Substitutions in a minibinder against an Oscillospiraceae transcriptional repressor

The target was a transcriptional repressor from an Oscillospiraceae bacterium, possibly just one domain of it: MKQKRNTFQRKTVFETVGELLGHPTANQVYLKAREKCPNISRGTVYRNLNVLSDDKRINRIKVPGIVRYDSKLEPHYHFICTACHEVSDVPIPYQSQLNDRLAKDTGFKVNLHRTVFEGICEKCREE

The starting minibinder was: RPRGFSRRINRIERRARRLRNRDNLAPLRAIMQEAEQAAMDFYAYLDDDDVDDDEVRRLARQLSRILDEAEDIIRRLRRRRRRRRRRQ

A model of the two together, with the target as the first chain:
């Protein structure tokens, strides 16, 4: 009984992250998840975001300010607008050769790098 | 007051997202990070099967103080925007 309820709630949270465009905050996931499951608690949503992130089914995006969530698992880059706080995917392909160069120069095993570009988005530049 | 916190968190994040003053947003970013962490601590503990009432009260007071500060920062930034608009 408990296991079935937990599985449904985790599935709801997972689907909600995938449905939200714009890399949602934990609070935005909670608000959207309540549309599907009006009785879901904030604690349940937050716990499941942590479980899904730890299980690598979603990613946490470390940006200035509040953490954002991303259903795209392949390594890629993000941009944050410091005026409107929107987070975007960046069209620059992941530069795995940076990992290779670091490994060659240091002997480290390099698994991943992360990059967040900061600036002013096109919309905010026009305002 | 857990129900009131959820409403305050929703309102704070909504209002914070509307503020577009680049030069004055570092304190807002910092307090929003603190508020997120305090909310996660409180709500994760509250979902525990064996909660200690004193710990719930401690976490609630911590969250309340941080939300108060966030609301105050937002209020001040909104007043500064209105004053600038009136001068133009």
């Amino acid at each position: 009984m408990k296991q079935k309820r937990n599985t449904f709630q985790r599935k709801t949270v997972f689907e909600t992250v995938g449905e939200l465009l714009g890399h949602p905050t934990a609070n935005q996931v909670y608000l959207k998840a309540r549309e599907k499951c009006p009785n879901i608690s904030r604690g349940t949503v937050y716990r499941n975001l942590n479980v899904l992130s730890d299980d690598k089914r979603i990613n946490r995006i470390k940006v200035p300010g509040i953490v954002r969530y991303d259903s795209k698992l392949e390594p890629h880059y993000h941009f944050i607008c410091t005026a409107c706080h929107e987070v975007s995917d960046v069209p620059i392909p992941y530069q795995s050769q940076l990992n290779d160069r670091l490994a060659k120069d240091t002997g480290f095993k390099v698994n991943l790098h992360r990059t967040v570009f900061e600036g002013i988005c096109e919309k905010c530049r026009e305002e | 007051r857990p129900r009131g916190f959820s409403r305050r968190i929703n309102r704070i994040e909504r209002r914070a997202r509307r503020l577009r003053n680049r030069d004055n947003l570092a304190p807002l970013r910092a307090i929003m990070q603190e508020a997120e962490q305090a909310a996660m601590d409180f709500y994760a503990y509250l979902d525990d099967d064996d909660v200690d009432d004193d710990e719930v009260r401690r976490l609630a007071r911590q969250l309340s103080r941080i939300l108060d500060e966030a609301e105050d920062i937002i209020r001040r930034l909104r007043r500064r925007r209105r004053r600038r608009r009136r001068r133009q």

All structures and changes in binding described here were computed, not measured.

The first step changed the binder's serine 6 to glutamine and glutamate 13 to isoleucine, and the variant was predicted to bind much more weakly. Ser6 had hydrogen-bonded to target Arg42, while Glu13 had bonded to target Thr25 and lain against Asn27 and Ile66. Isoleucine cannot make that bond, but the variant could not be placed reliably, so the cause stayed uncertain. The starting design remained the template.

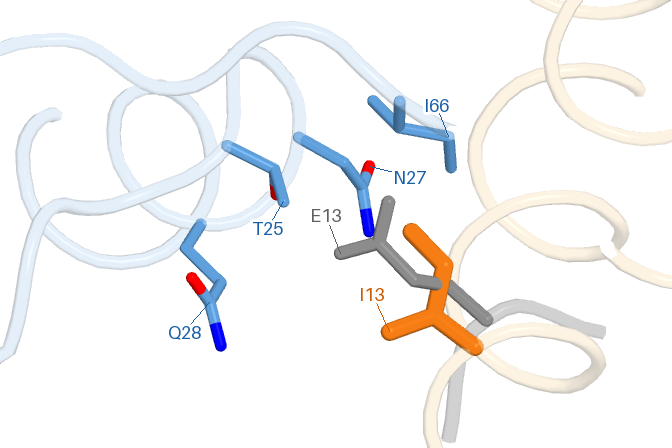
Glutamate 13 to isoleucine, overlaid on the template's pose, with the old side chain gray, the new one orange and target Thr25, Asn27 and Ile66 blue. Here and below, any dashes link polar atoms that lie close in one sampled model; the text follows the consensus of the predictions, so the two can differ.

Arginine 29 to proline with alanine 39 to methionine gave a poorer predicted binder. Arg29 had rested on target Pro64, whereas proline only grazed Gly65 and may also have strained the binder's second helix. Met39 made no more of target Tyr46 than alanine had.

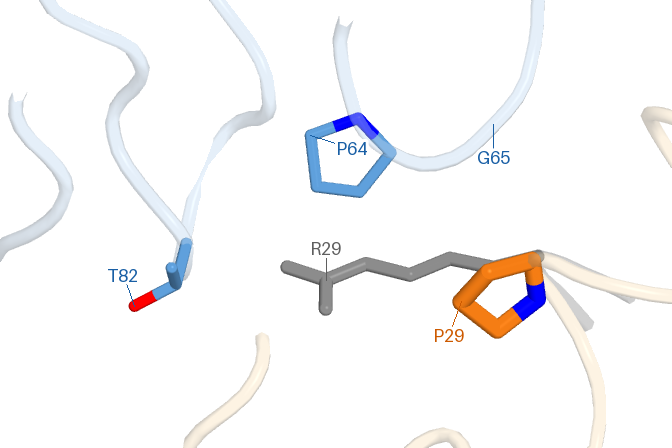
Arginine 29 to proline, beside target Pro64, Gly65 and Thr82.

Next came serine 6 to alanine, glutamine 33 to isoleucine and aspartate 47 to glycine, and predicted binding was far weaker. These removed side chains that had hydrogen-bonded to the target's Arg42 and Gly65 backbone and paired with its Arg47. No dependable complex emerged to show which loss mattered.

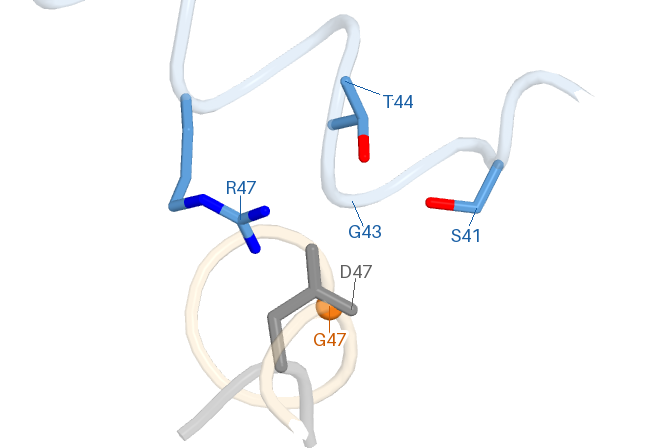
Aspartate 47 to glycine, with target Gly43, Thr44 and Arg47.

With glutamate 13 to glutamine and tyrosine 43 to phenylalanine, the design was predicted to bind more weakly. Gln13 lost the bond to target Thr25 and only brushed Asn27 and Ile66, while Phe43 stayed on target Arg42 and added Tyr46. The contacts pointed toward position 13, though neither substitution was tested alone.

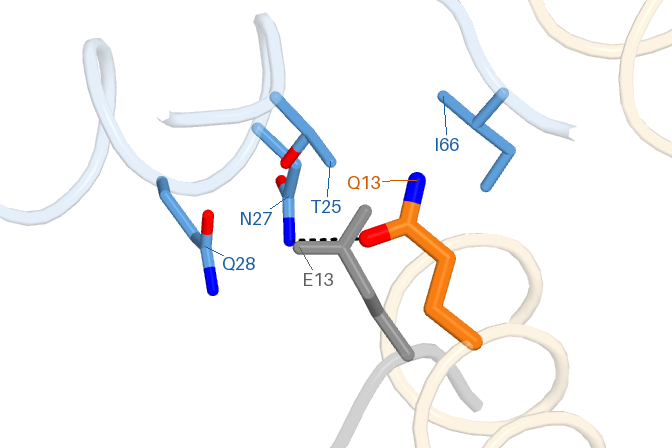
Glutamate 13 to glutamine, near target Thr25, Asn27 and Ile66.

Glutamate 13 to methionine, leucine 19 to tyrosine and tyrosine 43 to leucine made a much poorer predicted binder. In the template, Glu13 had bonded to target Thr25, the Leu19 backbone to target His85, and Tyr43 had leaned on target Arg42. The new arrangement was too uncertain to interpret.

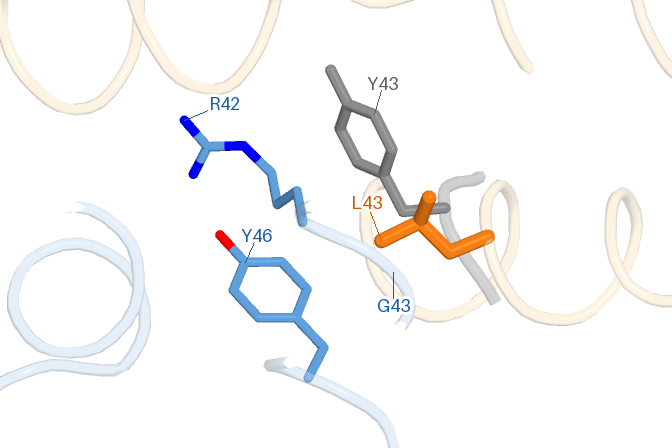
Tyrosine 43 to leucine, overlaid on the template's pose by target Arg42, Gly43 and Tyr46.

Changing arginine 22 to glutamate and leucine 25 to alanine left predicted binding about the same, and the template was kept. Both original residues had only skimmed the target near Thr82, and their replacements made no lasting contact, suggesting peripheral positions.

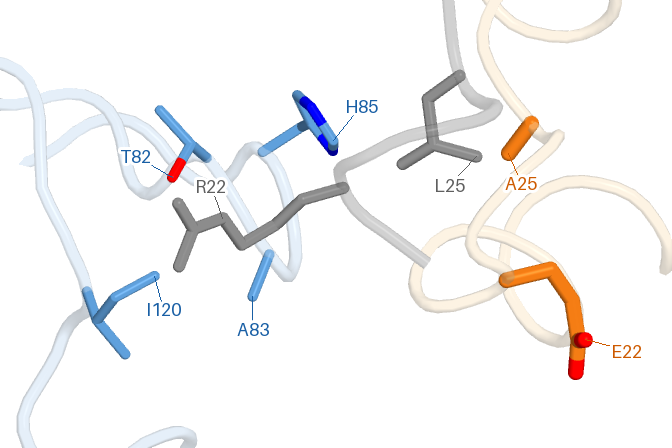
Leucine 25 to alanine and arginine 22 to glutamate, near target Thr82, Ala83 and His85.

The next step combined arginine 17 to phenylalanine, asparagine 21 to glycine and proline 27 to aspartate, and the result was predicted to bind much more tightly. Arg17 had hardly engaged the target, but Phe17 settled against its Thr25, Ile66 and His85, a patch that plausibly suits a nonpolar ring better than a charge. Gly21 gained a backbone-to-backbone hydrogen bond with target Ala83, perhaps because glycine let the binder's loop turn more freely. Position 27 had no stable contact before or after. All three substitutions entered the new template, their individual shares unknown.

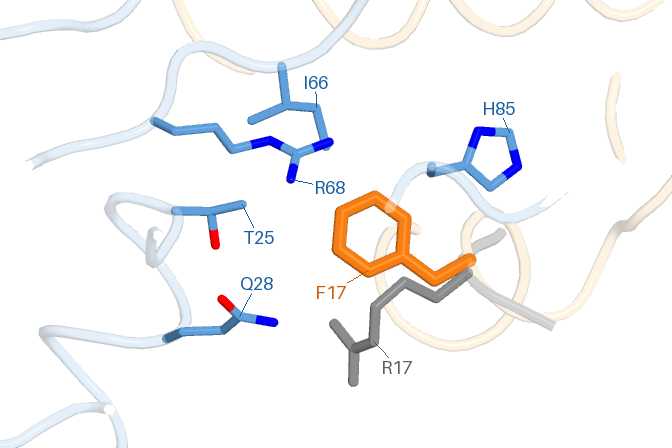
Arginine 17 to phenylalanine, with target Thr25, Ile66 and His85.

On this template, asparagine 10 to threonine, arginine 29 to lysine and tyrosine 43 to phenylalanine gave a poorer predicted binder. Thr10 kept the hydrogen bond to target Asn27 but left Leu31, and Lys29 preserved the contact with target Pro64 and Gly65. Phe43 retained target Arg42 but lost Tyr46. These modest changes did not single out a cause.

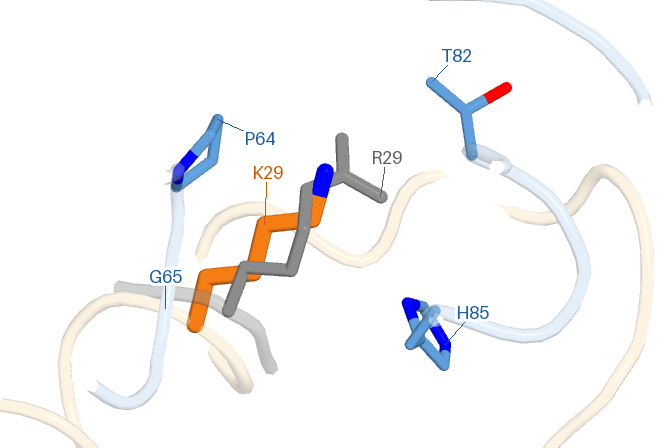
Arginine 29 to lysine, beside target Pro64 and Gly65.

Asparagine 10 to threonine, now paired with alanine 44 to isoleucine, yielded a design predicted to bind more tightly, and it became the template. Ala44 had scarcely reached the target, whereas Ile44 lay against its Tyr46 and Arg47, probably supplying useful nonpolar surface. Thr10 again held target Asn27, to which the binder's Glu13 now also bonded. Either substitution could have contributed.

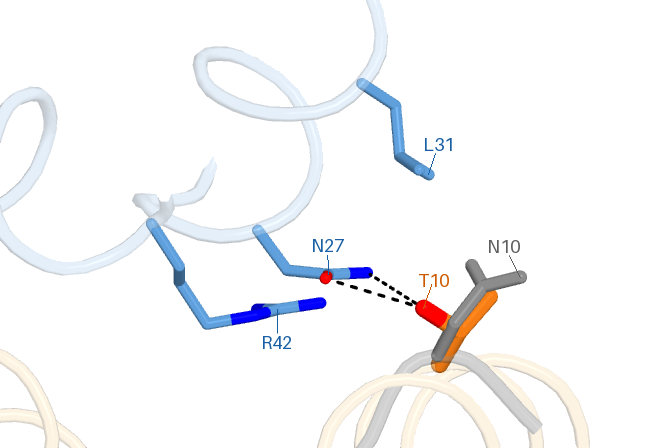
Asparagine 10 to threonine, with target Asn27, Leu31 and Arg42.

With glutamate 36 to tyrosine, tyrosine 43 to glutamate and aspartate 47 to arginine, predicted binding became far weaker. Glu36 had bonded to the backbone of target Val67, and Tyr43 had covered target Arg42 and Tyr46. Asp47 had bonded to target Ser41 and Thr44 and formed a salt bridge with target Arg47. Arginine there could bring like charges together, although no trustworthy model showed this.

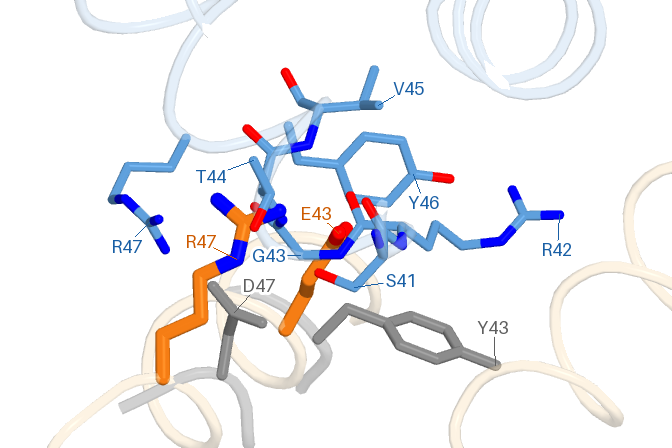
Aspartate 47 to arginine and tyrosine 43 to glutamate, overlaid on the template's pose near target Arg42, Tyr46 and Arg47.

Glutamine 33 to phenylalanine with tyrosine 43 to valine also made a much poorer predicted binder, which could not be positioned with confidence. Gln33 had only brushed target Gly65. A ring might have crowded that loop, or valine might have been too short to replace tyrosine against target Arg42 and Tyr46.

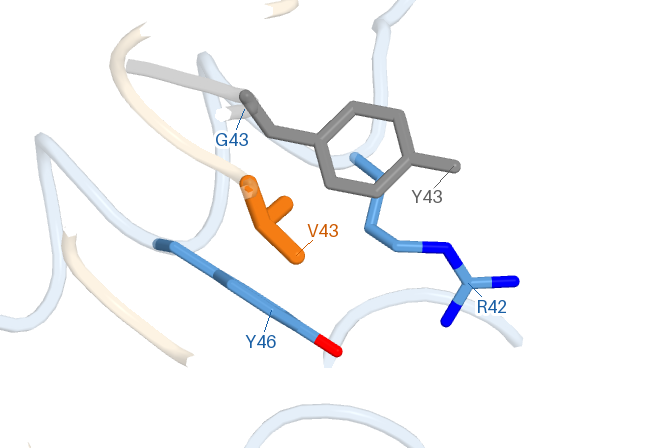
Tyrosine 43 to valine, with target Arg42, Gly43 and Tyr46.

After phenylalanine 17 to glutamine and isoleucine 44 to tyrosine, the binder was predicted to bind much more weakly. Gln17 gave up the packing against target Thr25, Ile66 and His85. Tyr44 still met target Tyr46 and added hydrogen bonds to Asn50 and, through its backbone, Arg47, so losing Phe17 seemed the likelier cause.

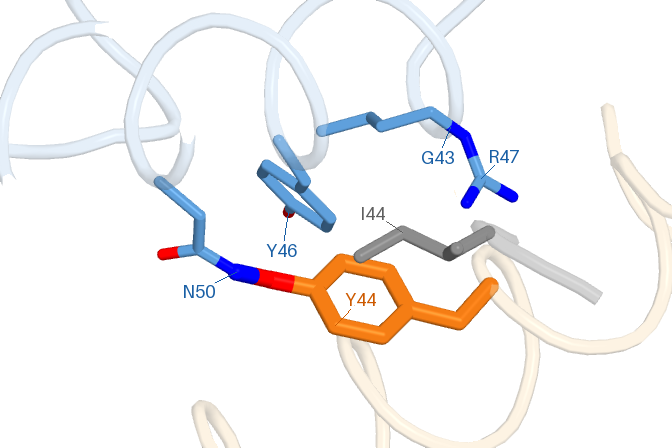
Isoleucine 44 to tyrosine, beside target Tyr46, Arg47 and Asn50.

Glutamate 36 to aspartate and alanine 39 to aspartate made little difference to predicted binding. Asp36 kept the bond to the target's Val67 backbone, and Asp39 gained a salt bridge to target Arg42 and a hydrogen bond to Tyr46. The cost of stripping water from a carboxylate may have offset these gains. The template stood.

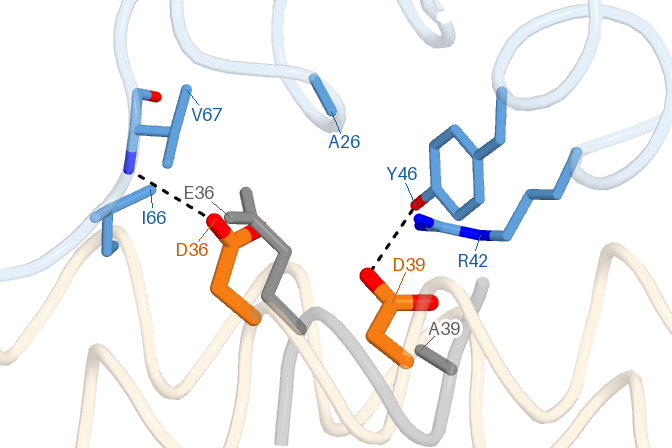
Glutamate 36 to aspartate and alanine 39 to aspartate, with target Arg42, Tyr46 and Val67.

Alanine 16 to serine with methionine 32 to leucine gave a comparable predicted binder and was not carried forward. Leu32 took over methionine's contact with target Ile66, one nonpolar side chain standing in for another. A new backbone hydrogen bond from Ser16 to target His85 brought no evident benefit.

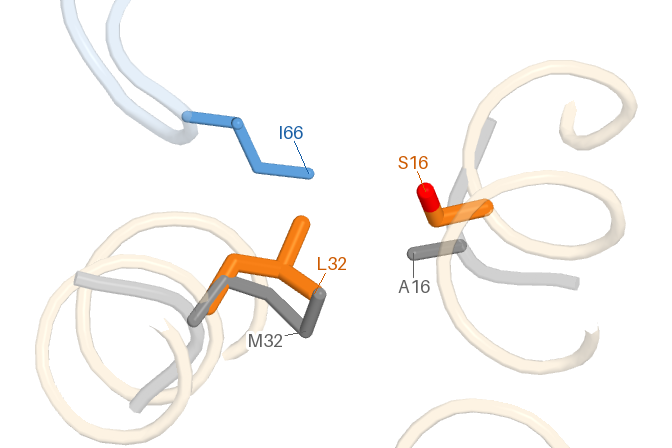
Methionine 32 to leucine and alanine 16 to serine, with target Ile66.

With glutamate 36 to serine and isoleucine 44 to leucine, the design was predicted to bind about as tightly as the template, which was retained. Ser36 lost the bond to the target's Val67 backbone but rested on its Ile66, suggesting that the bond was dispensable. Leu44, nonpolar and the same size as isoleucine, still covered target Tyr46 and Arg47.

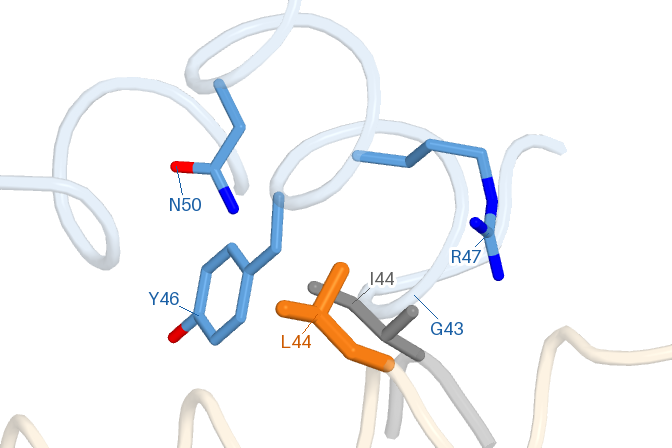
Isoleucine 44 to leucine, beside target Tyr46, Arg47 and Asn50.

Glutamate 13 to tyrosine and arginine 29 to tryptophan left predicted binding essentially unchanged, and the template stayed. Tyr13 lost the hydrogen bonds to target Thr25 and Asn27 but still lay against both and Ile66. Trp29 traded target Pro64 and Gly65 for Ile66 and His85, hydrogen-bonding to the latter, which may have compensated.

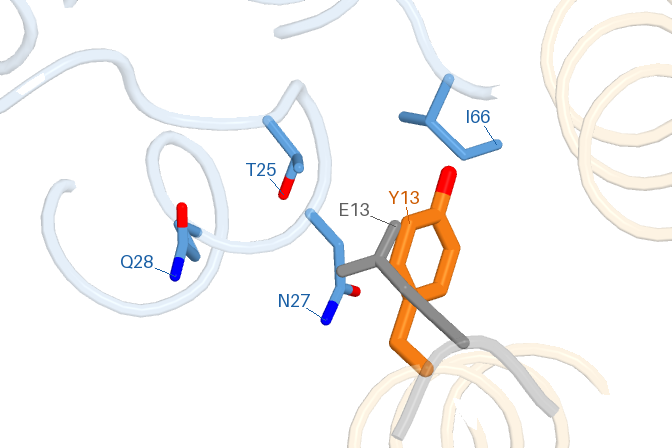
Glutamate 13 to tyrosine, with target Thr25, Asn27 and Ile66.

Pairing glutamate 13 to tyrosine with serine 6 to alanine gave a much poorer predicted binder. Ser6 had held target Arg42 through both side chain and backbone, whereas Ala6 hardly reached it. Tyr13 no longer lay on target Thr25, and the binder's Thr10 lost its bond to target Asn27. The contrast with the previous step implicated the loss of Ser6, although the absence of Trp29 could also have mattered.

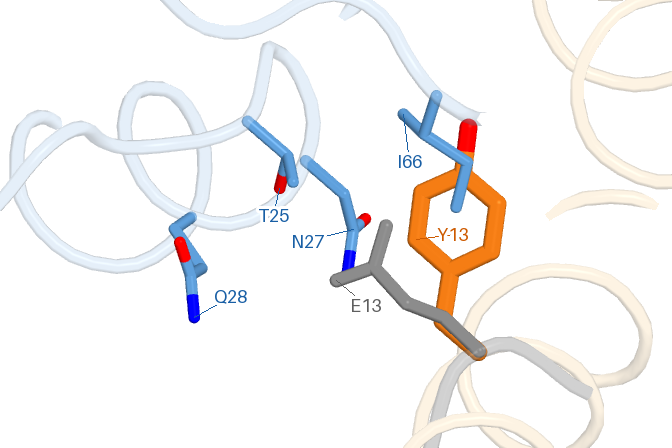
Glutamate 13 to tyrosine, near target Thr25, Asn27, Gln28 and Ile66.

Glutamate 13 to valine, leucine 25 to alanine and aspartate 47 to tyrosine produced a design predicted to bind far more weakly. Val13 touched only target Asn27, and Tyr47 rested on target Thr44 and Arg47 without aspartate's salt bridge or hydrogen bonds. The binder also shifted on the target. Ala25, again out of contact, had been tolerated earlier, so the two lost carboxylates were the more probable cause.

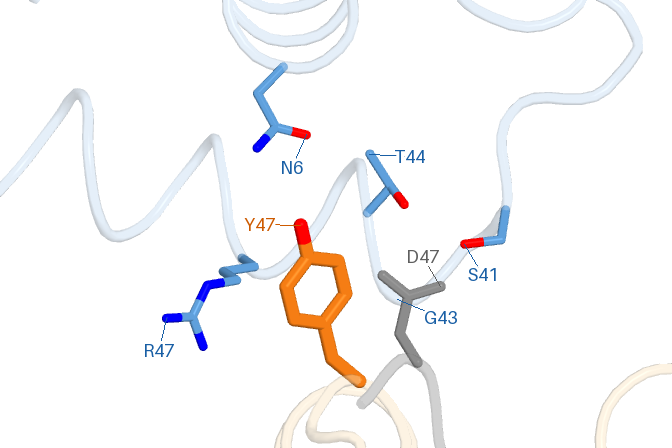
Aspartate 47 to tyrosine, with target Ser41, Thr44 and Arg47.

The best design was the last template, carrying Thr10, Phe17, Gly21, Asp27 and Ile44, and it was predicted to bind much more tightly than the starting minibinder: RPRGFSRRITRIERRAFRLRGRDNLADLRAIMQEAEQAAMDFYIYLDDDDVDDDEVRRLARQLSRILDEAEDIIRRLRRRRRRRRRRQ

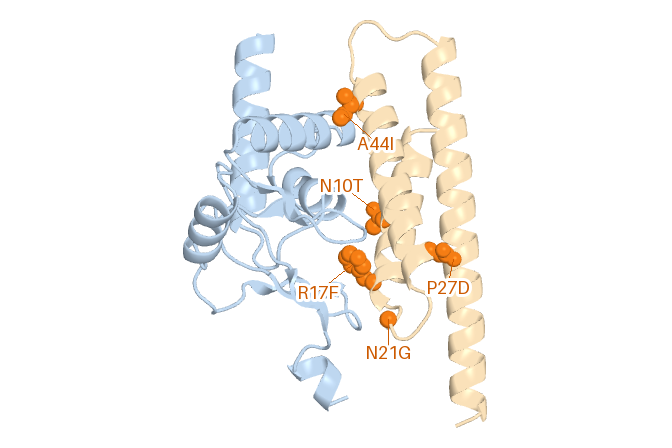
The final complex, with the target pale blue, the binder pale orange and the side chains that differ from the start as orange spheres.

On the binder's first helix, the predictions favored a nonpolar ring at 17 against target Thr25, Ile66 and His85, together with hydrogen-bonding side chains: Ser6 for target Arg42, Thr10 for target Asn27, and Glu13 for target Thr25 and Asn27. In the following loop, the backbones of Leu19 and Gly21 bonded to target His85 and Thr82 in the final model. On the second helix, they favored nonpolar side chains at 32 against target Ile66 and at 44 against target Tyr46 and Arg47, tyrosine at 43 over target Arg42 and Tyr46, and aspartate at 47 facing target Arg47. Binder positions 16, 22, 25, 36 and 39 accepted some changes without gain. Since substitutions always came in groups, the cautions were inferences: avoid proline at 29, aliphatic side chains at 13, and replacing Ser6, Phe17, Tyr43 or Asp47.